The target is cofilin from Mytilus.

Target sequence: MTRKMAMSGVGLCDGVVKTYDTKLKTKHLLDALVLLINKEEKRQIVAEHEFEAGTLPFEELKKILPPKEPRYVLYDYNYTTENGQKHSKIILVSWSPDEAPMKEKMIYASSKDAVKKKLQAIKIEVQANDLGDLDEADIEAKLKKI

Starting minibinder: SIEGYSPEYRAALEELARLDRRSPEEVYRFLEEMFGPPSRQDLEEARRDPEEFKEAYREVLEAHARQ

Folding the sequences together gives this model.
Amino acid sequence: MTRKMAMSGVGLCDGVVKTYDTKLKTKHLLDALVLLINKEEKRQIVAEHEFEAGTLPFEELKKILPPKEPRYVLYDYNYTTENGQKHSKIILVSWSPDEAPMKEKMIYASSKDAVKKKLQAIKIEVQANDLGDLDEADIEAKLKKI
Amino acid sequence: SIEGYSPEYRAALEELARLDRRSPEEVYRFLEEMFGPPSRQDLEEARRDPEEFKEAYREVLEAHARQ
């Protein structure tokens, strides 16, 4: 077990990796996978919610994010380029709201690289401190450049 | 620059900067990159418990350095 898994690095629960790889990445069965760091003595990143494909348009994601707690969201973002081609890219939303306790925001910030190392195929990360940071035009612009 | 922040917050950044061989501006920019600009609530929390703030910051730096 690495130091990341024991004390200074919060680990991903094995179920999260399995759910992400099978349901979101490979089969596109989810619009979103919402992760949180639990409050157990040995803190771990766990799945809070799985949103089935078709049930959580990106605008609705803004309504489910807690205003005073951080989260990670893996979102299967769909967009259409100017030539009519449809694309799907997985994005990581790092929700770090201004009203969340600073200690929690720092724990999420320090754990985020474990998420990015264990969950493959994330194309971009969106750092959000408020809902205004979740601008679809900006997200699509970033995705179209890659 | 950190000029608009409370004296207690600036003092905490300066102490962290000395320990990590950084400027206070580098510490602030690192925090901004990791989770965004400190909010008013963040400043109040740092003022109430400077030692907890420093410890949390050290954990973020150590986790980042291991990458």

Every structure here is a computed model of binder and target together, and every binding outcome is a prediction from those models rather than a measurement.

## Mutant 1

We begin with F35D+A63L in the binder, which scores below the starting design, our first parent. In the parent, F35 lies against cofilin's M102, K105, M106 and A109, and A63 touches its S110. The mutant has no reliable pose. Burying a charge among those largely nonpolar groups is probably costly, though L63 may contribute.

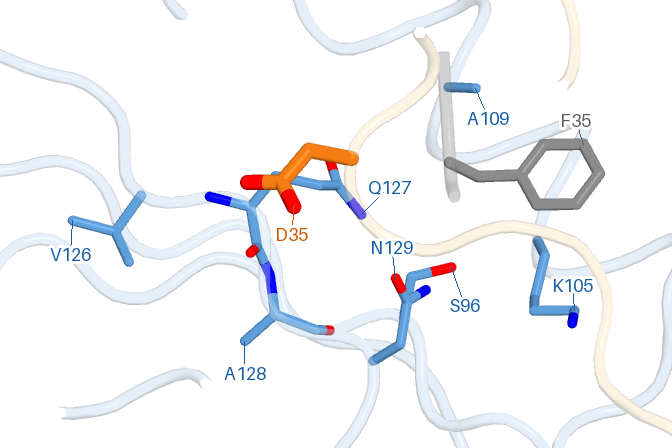
F35D, overlaid on the parent's pose, with the old side chain gray, the new one orange, and target residues including K105 and A109 blue. Each close-up shows one of several predicted models, with close polar atoms joined by dashes; the text goes by what most predictions agree on, which may be fewer bonds.

## Mutant 2

F35L+F53I is predicted to bind more tightly and becomes the parent. L35 keeps the contacts with cofilin's M102, K105 and M106 but gives up A109, while I53 keeps M102 and gives up M106. Smaller hydrophobic side chains may fit more comfortably, but the contacts alone don't explain the gain.

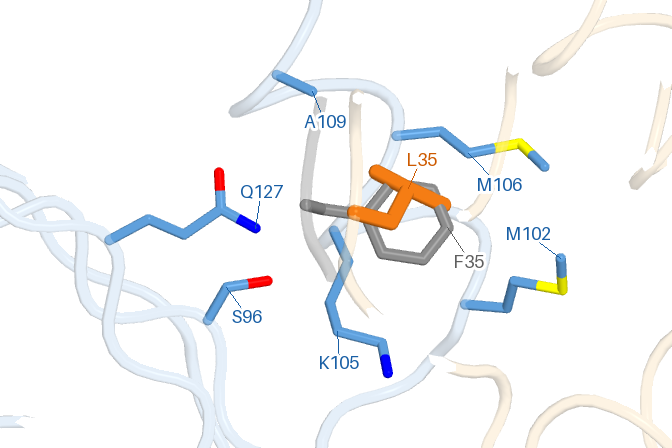
F35L beside target M102, K105 and M106.

## Mutant 3

With L35F+A63I, predicted binding is greatly diminished. The ring returns to position 35, a branched side chain replaces the alanine against cofilin's S110, and the binder's placement becomes uncertain. Since the starting design accommodates F35, crowding at 63 is one possibility.

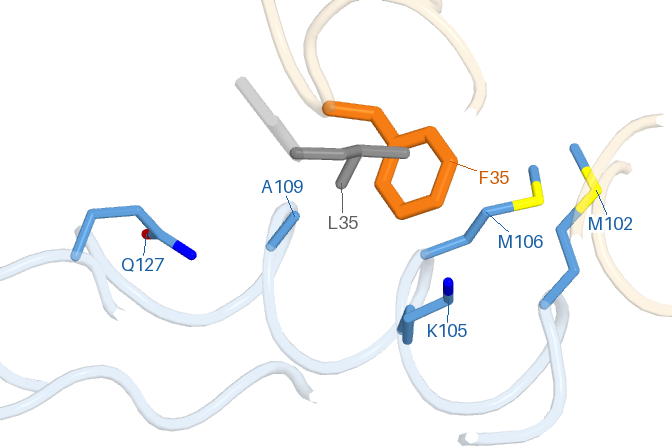
L35F near target M102, M106 and A109.

## Mutant 4

Next, D42S+I53L scores far below the parent. Both original residues touch cofilin's M102, and D42 also forms a salt bridge with its K105. Serine cannot supply that charge, which may be why no convincing complex emerges.

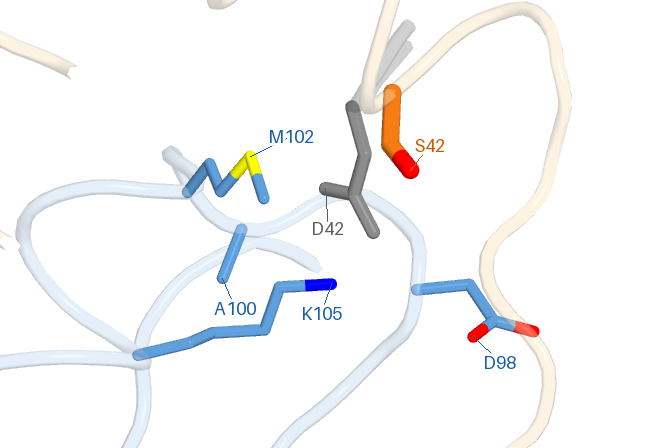
D42S, overlaid on the parent's pose, near target M102 and K105.

## Mutant 5

L35S+D42S is predicted to bind much more weakly. The serines remove both the leucine covering cofilin's M102 and M106 and the charge paired with its K105. The model finds no dependable pose, and either loss could be responsible.

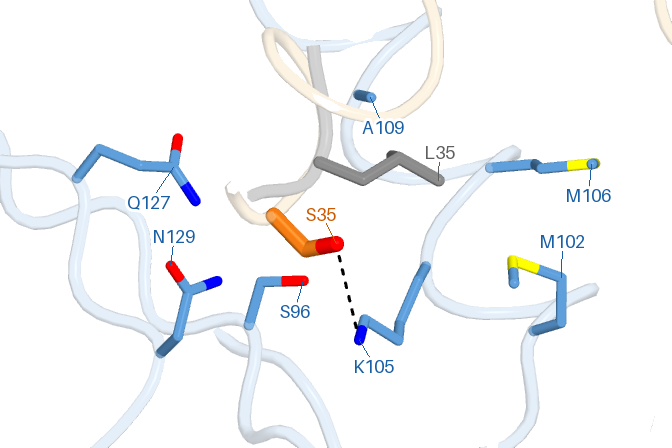
L35S facing target M102, K105 and M106.

## Mutant 6

M34L+K54R is predicted to improve binding, so we carry both forward. Leucine touches cofilin's A109 as methionine does, and neither residue at 54 makes a lasting target contact. Elsewhere, binder L31 now meets target M106, and binder E59 forms a salt bridge with target R43. The benefit may therefore be indirect.

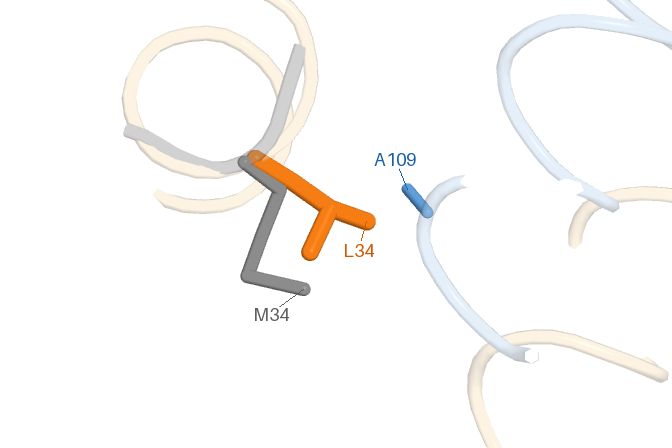
M34L beside target A109.

## Mutant 7

Now take L31R+L34F, which is predicted to impair binding severely. The parent's leucines rest on cofilin's M106 and A109, respectively. A charge beside methionine and a bulky ring beside alanine could both fit poorly, but we have no trustworthy pose to check.

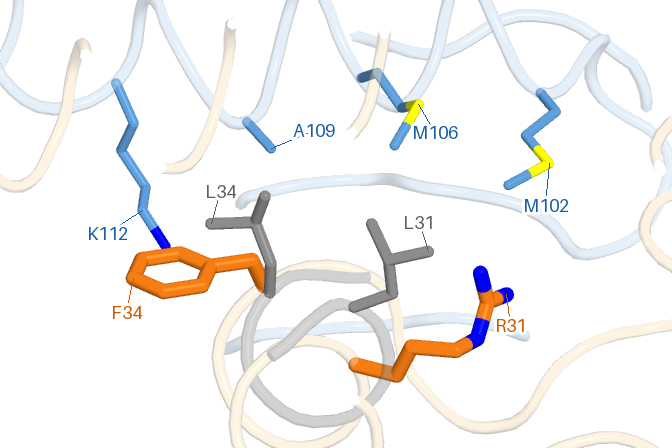
L31R+L34F with target M106 and A109.

## Mutant 8

For D42L+Y57W, the prediction is much weaker binding. Leucine cannot reproduce D42's salt bridge to cofilin's K105, and tryptophan enlarges the ring lying against its M106. Lost charge pairing or crowding could explain why the pose is unresolved.

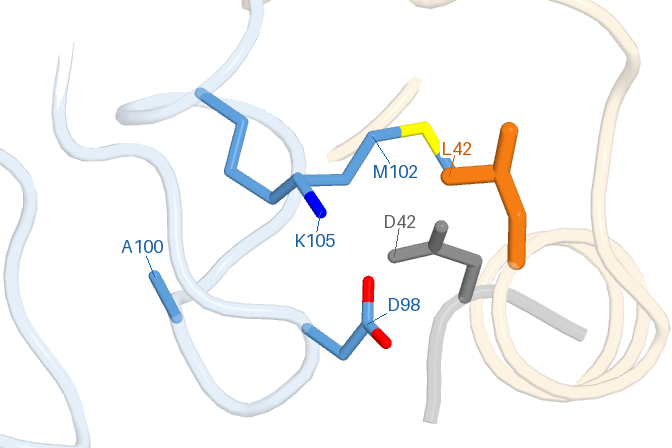
D42L near target M102 and K105.

## Mutant 9

S39K+I53R scores far below the parent. Binder S39 hydrogen-bonds to the backbone of target D98, and binder I53 touches target M102. Lysine near aspartate sounds attractive, yet the mutant has no credible pose. Perhaps the backbone bond needs a short side chain, or arginine suits the methionine surface poorly.

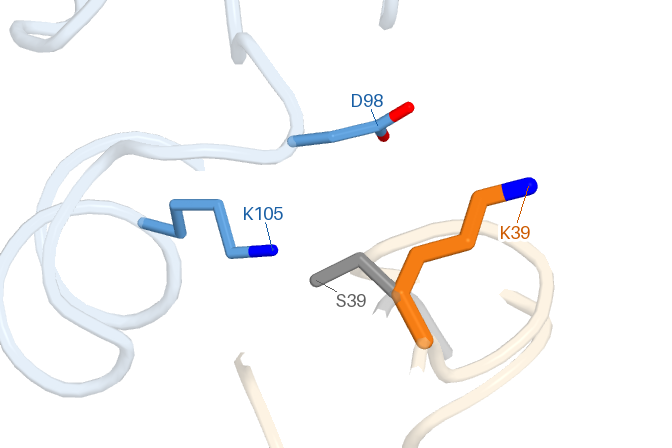
S39K with target D98 and K105.

## Mutant 10

D42N+Y57F is predicted to diminish binding sharply. Here we have a pose to inspect. F57 still touches cofilin's M106, while N42 keeps the contact with its M102 and hydrogen-bonds to its K105 and A100 backbone. The salt bridge is gone, which suggests that neutral hydrogen bonds are a poor substitute. But the tyrosine hydroxyl goes too, and binder L31 and L35 lose contacts, so charge may not be the whole story.

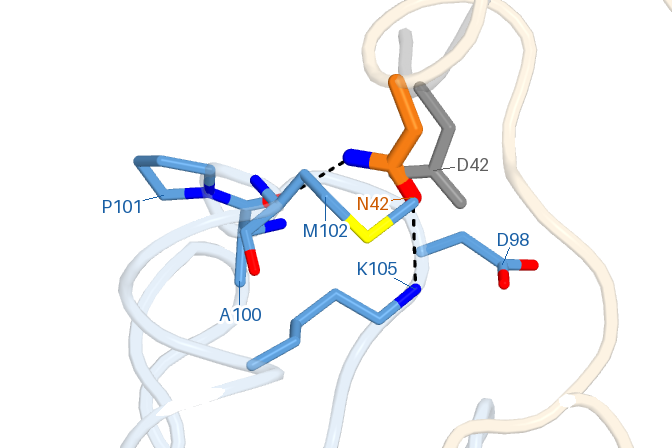
D42N among target A100, M102 and K105.

## Mutant 11

Combining L31R+L35F gives a binder predicted to bind far more weakly. Both parent leucines touch cofilin's M106, and the mutant cannot be placed reliably. Each replacement has already appeared in another low-scoring pair, so added charge and added bulk both remain suspects.

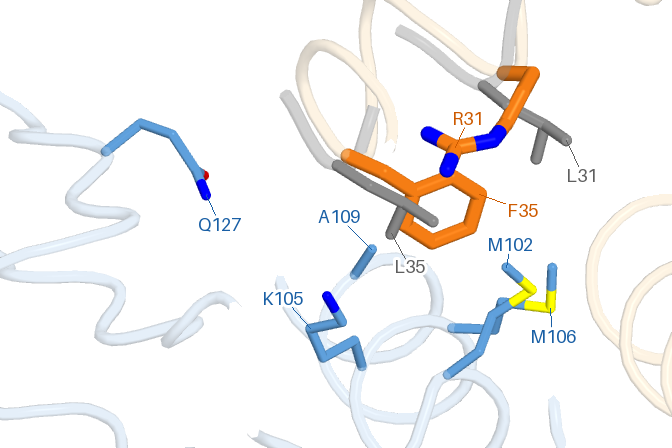
L31R+L35F around target M102 and M106.

## Mutant 12

D42G+E52H is predicted to impair binding greatly. The parent's two acidic residues pair with cofilin's K105 and K103, respectively. Neither glycine nor histidine offers a negative charge, which plausibly accounts for the lack of a well-defined complex. Glycine may also loosen the binder's third helix.

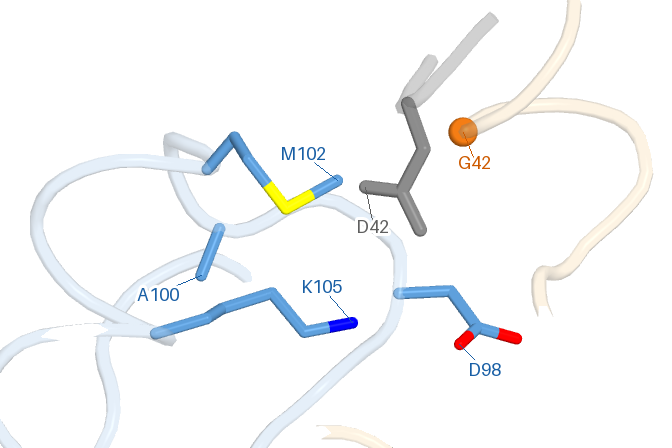
D42G beside target M102 and K105.

## Mutant 13

Q41F+D42L scores far below the parent. Binder Q41 hydrogen-bonds to the backbone of target E99, next to the salt bridge with target K105. Nonpolar side chains can make neither interaction, a likely reason the model settles on no clear arrangement.

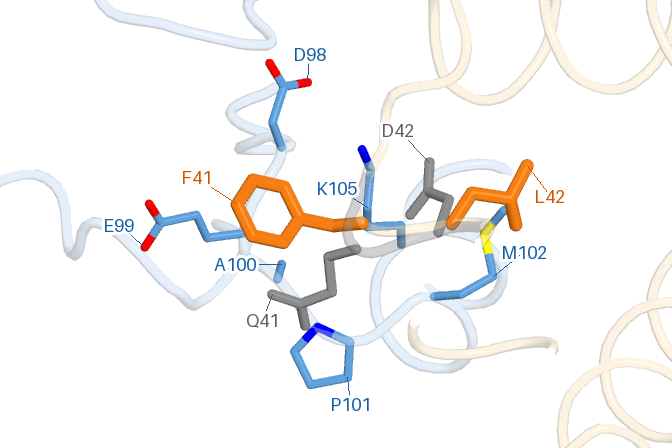
Q41F+D42L near target E99, M102 and K105.

## Mutant 14

With Q41I+V60M, the binder is predicted to bind much more weakly. Isoleucine forfeits the hydrogen bond to cofilin's E99 backbone, and methionine lengthens the side chain against its M106. The pose is uncertain, and we cannot separate the two effects.

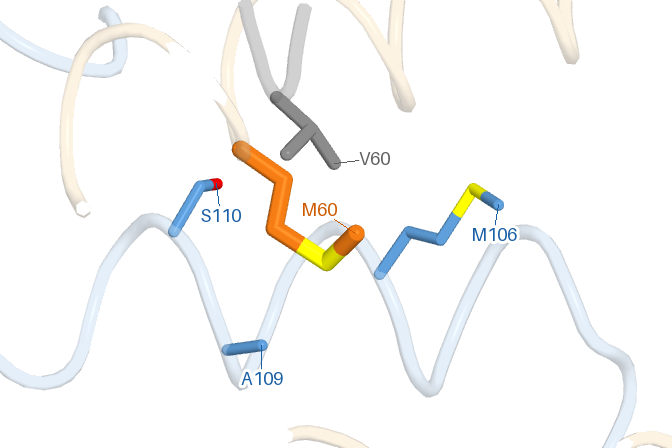
V60M near target M106, A109 and S110.

## Mutant 15

P37R+E52L is predicted to boost binding greatly and becomes the parent. P37, in a binder loop, only grazes cofilin's D98 and N129. R37 forms salt bridges with target D130 and D133, plus a backbone hydrogen bond to N129. At 52, leucine trades the salt bridge with target K103 for packing across M102, K103 and M106.

The pose also shifts: binder A46 reaches target M102 and binder E59 reaches target S110, while binder L31, L35 and I53 each give up a methionine contact. Both the new charge pairing and the new hydrophobic cover could help, and neither is tested alone.

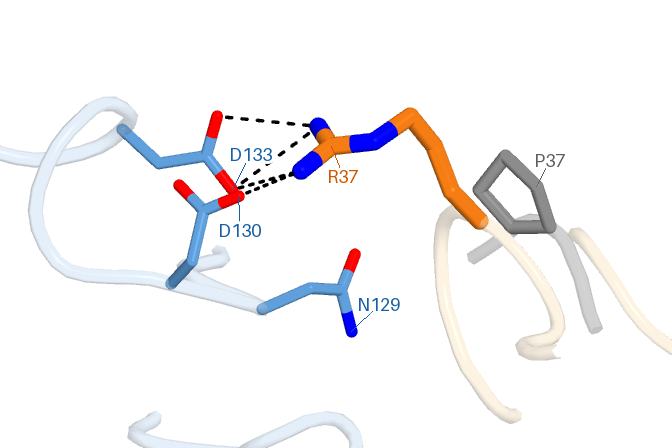
P37R with target N129, D130 and D133.

## Mutant 16

L34M+L35F restores two starting residues and scores far below the parent. M34 adds a backbone hydrogen bond to cofilin's K112, and F35 gains its M106 and A109 but leaves M102. Binder A46 also loses target M102, though binder I53 regains it, and binder E59 loses target S110. The contacts give no simple explanation, but the larger side chains may seat the binder less well.

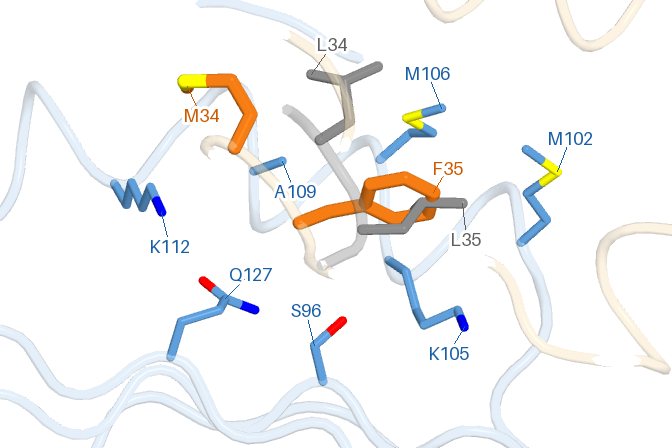
L34M+L35F among target M102, M106, A109 and K112.

## Mutant 17

L35T+S39F is predicted to bind far more weakly. Threonine offers less nonpolar surface than leucine to cofilin's M102 and K105, and phenylalanine lacks the hydroxyl that bonds to its D98 backbone. Either could matter, and there is no reliable pose to tell us more.

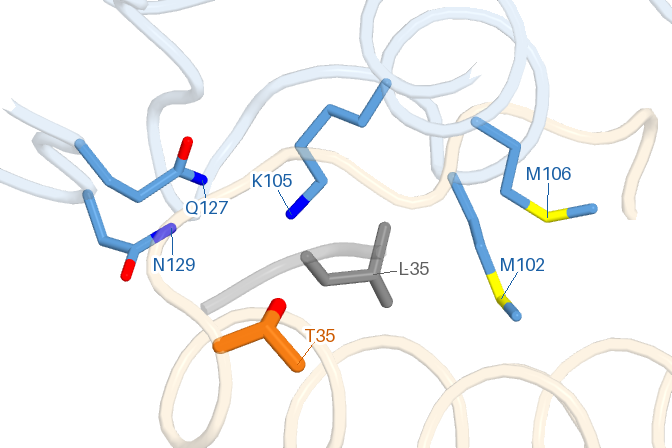
L35T, overlaid on the parent's pose, near target M102 and K105.

## The resulting design

The best design is mutant 15, which carries M34L+F35L+P37R+E52L+F53I+K54R and is predicted to bind far more tightly than the starting design.

Final sequence: SIEGYSPEYRAALEELARLDRRSPEEVYRFLEELLGRPSRQDLEEARRDPELIREAYREVLEAHARQ

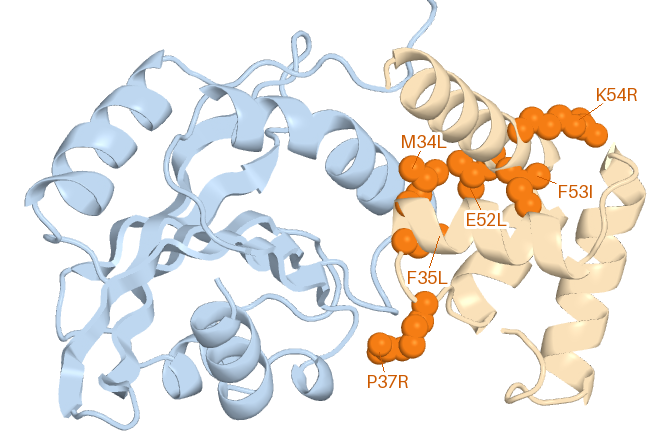
The final complex, with cofilin pale blue, the binder pale orange, and side chains that differ from the start as orange spheres.

So what does this cofilin want? Because the replacements come in pairs, preferences at single positions are inferences. The predictions favor medium-sized aliphatic side chains over the target's helical patch of M102, M106 and A109, supplied here by binder L34, L35 and L52, with A46 and A56 alongside.

Around that patch, they favor complementary charges: binder D42 against target K105, and binder R37 against target D130 and D133. They also favor keeping the polar binder residues S39 and Q41, which hydrogen-bond to the target backbone from D98 to A100. Binder E45 and E59 contact target M102 and S110, respectively, but are never varied.

Above all, the predictions argue against removing the negative charge at binder position 42, since every mutant that does so scores far below its parent. They also discourage polar residues or a return to phenylalanine at 35, arginine at 31, bulky side chains at 39, and nonpolar ones at 41.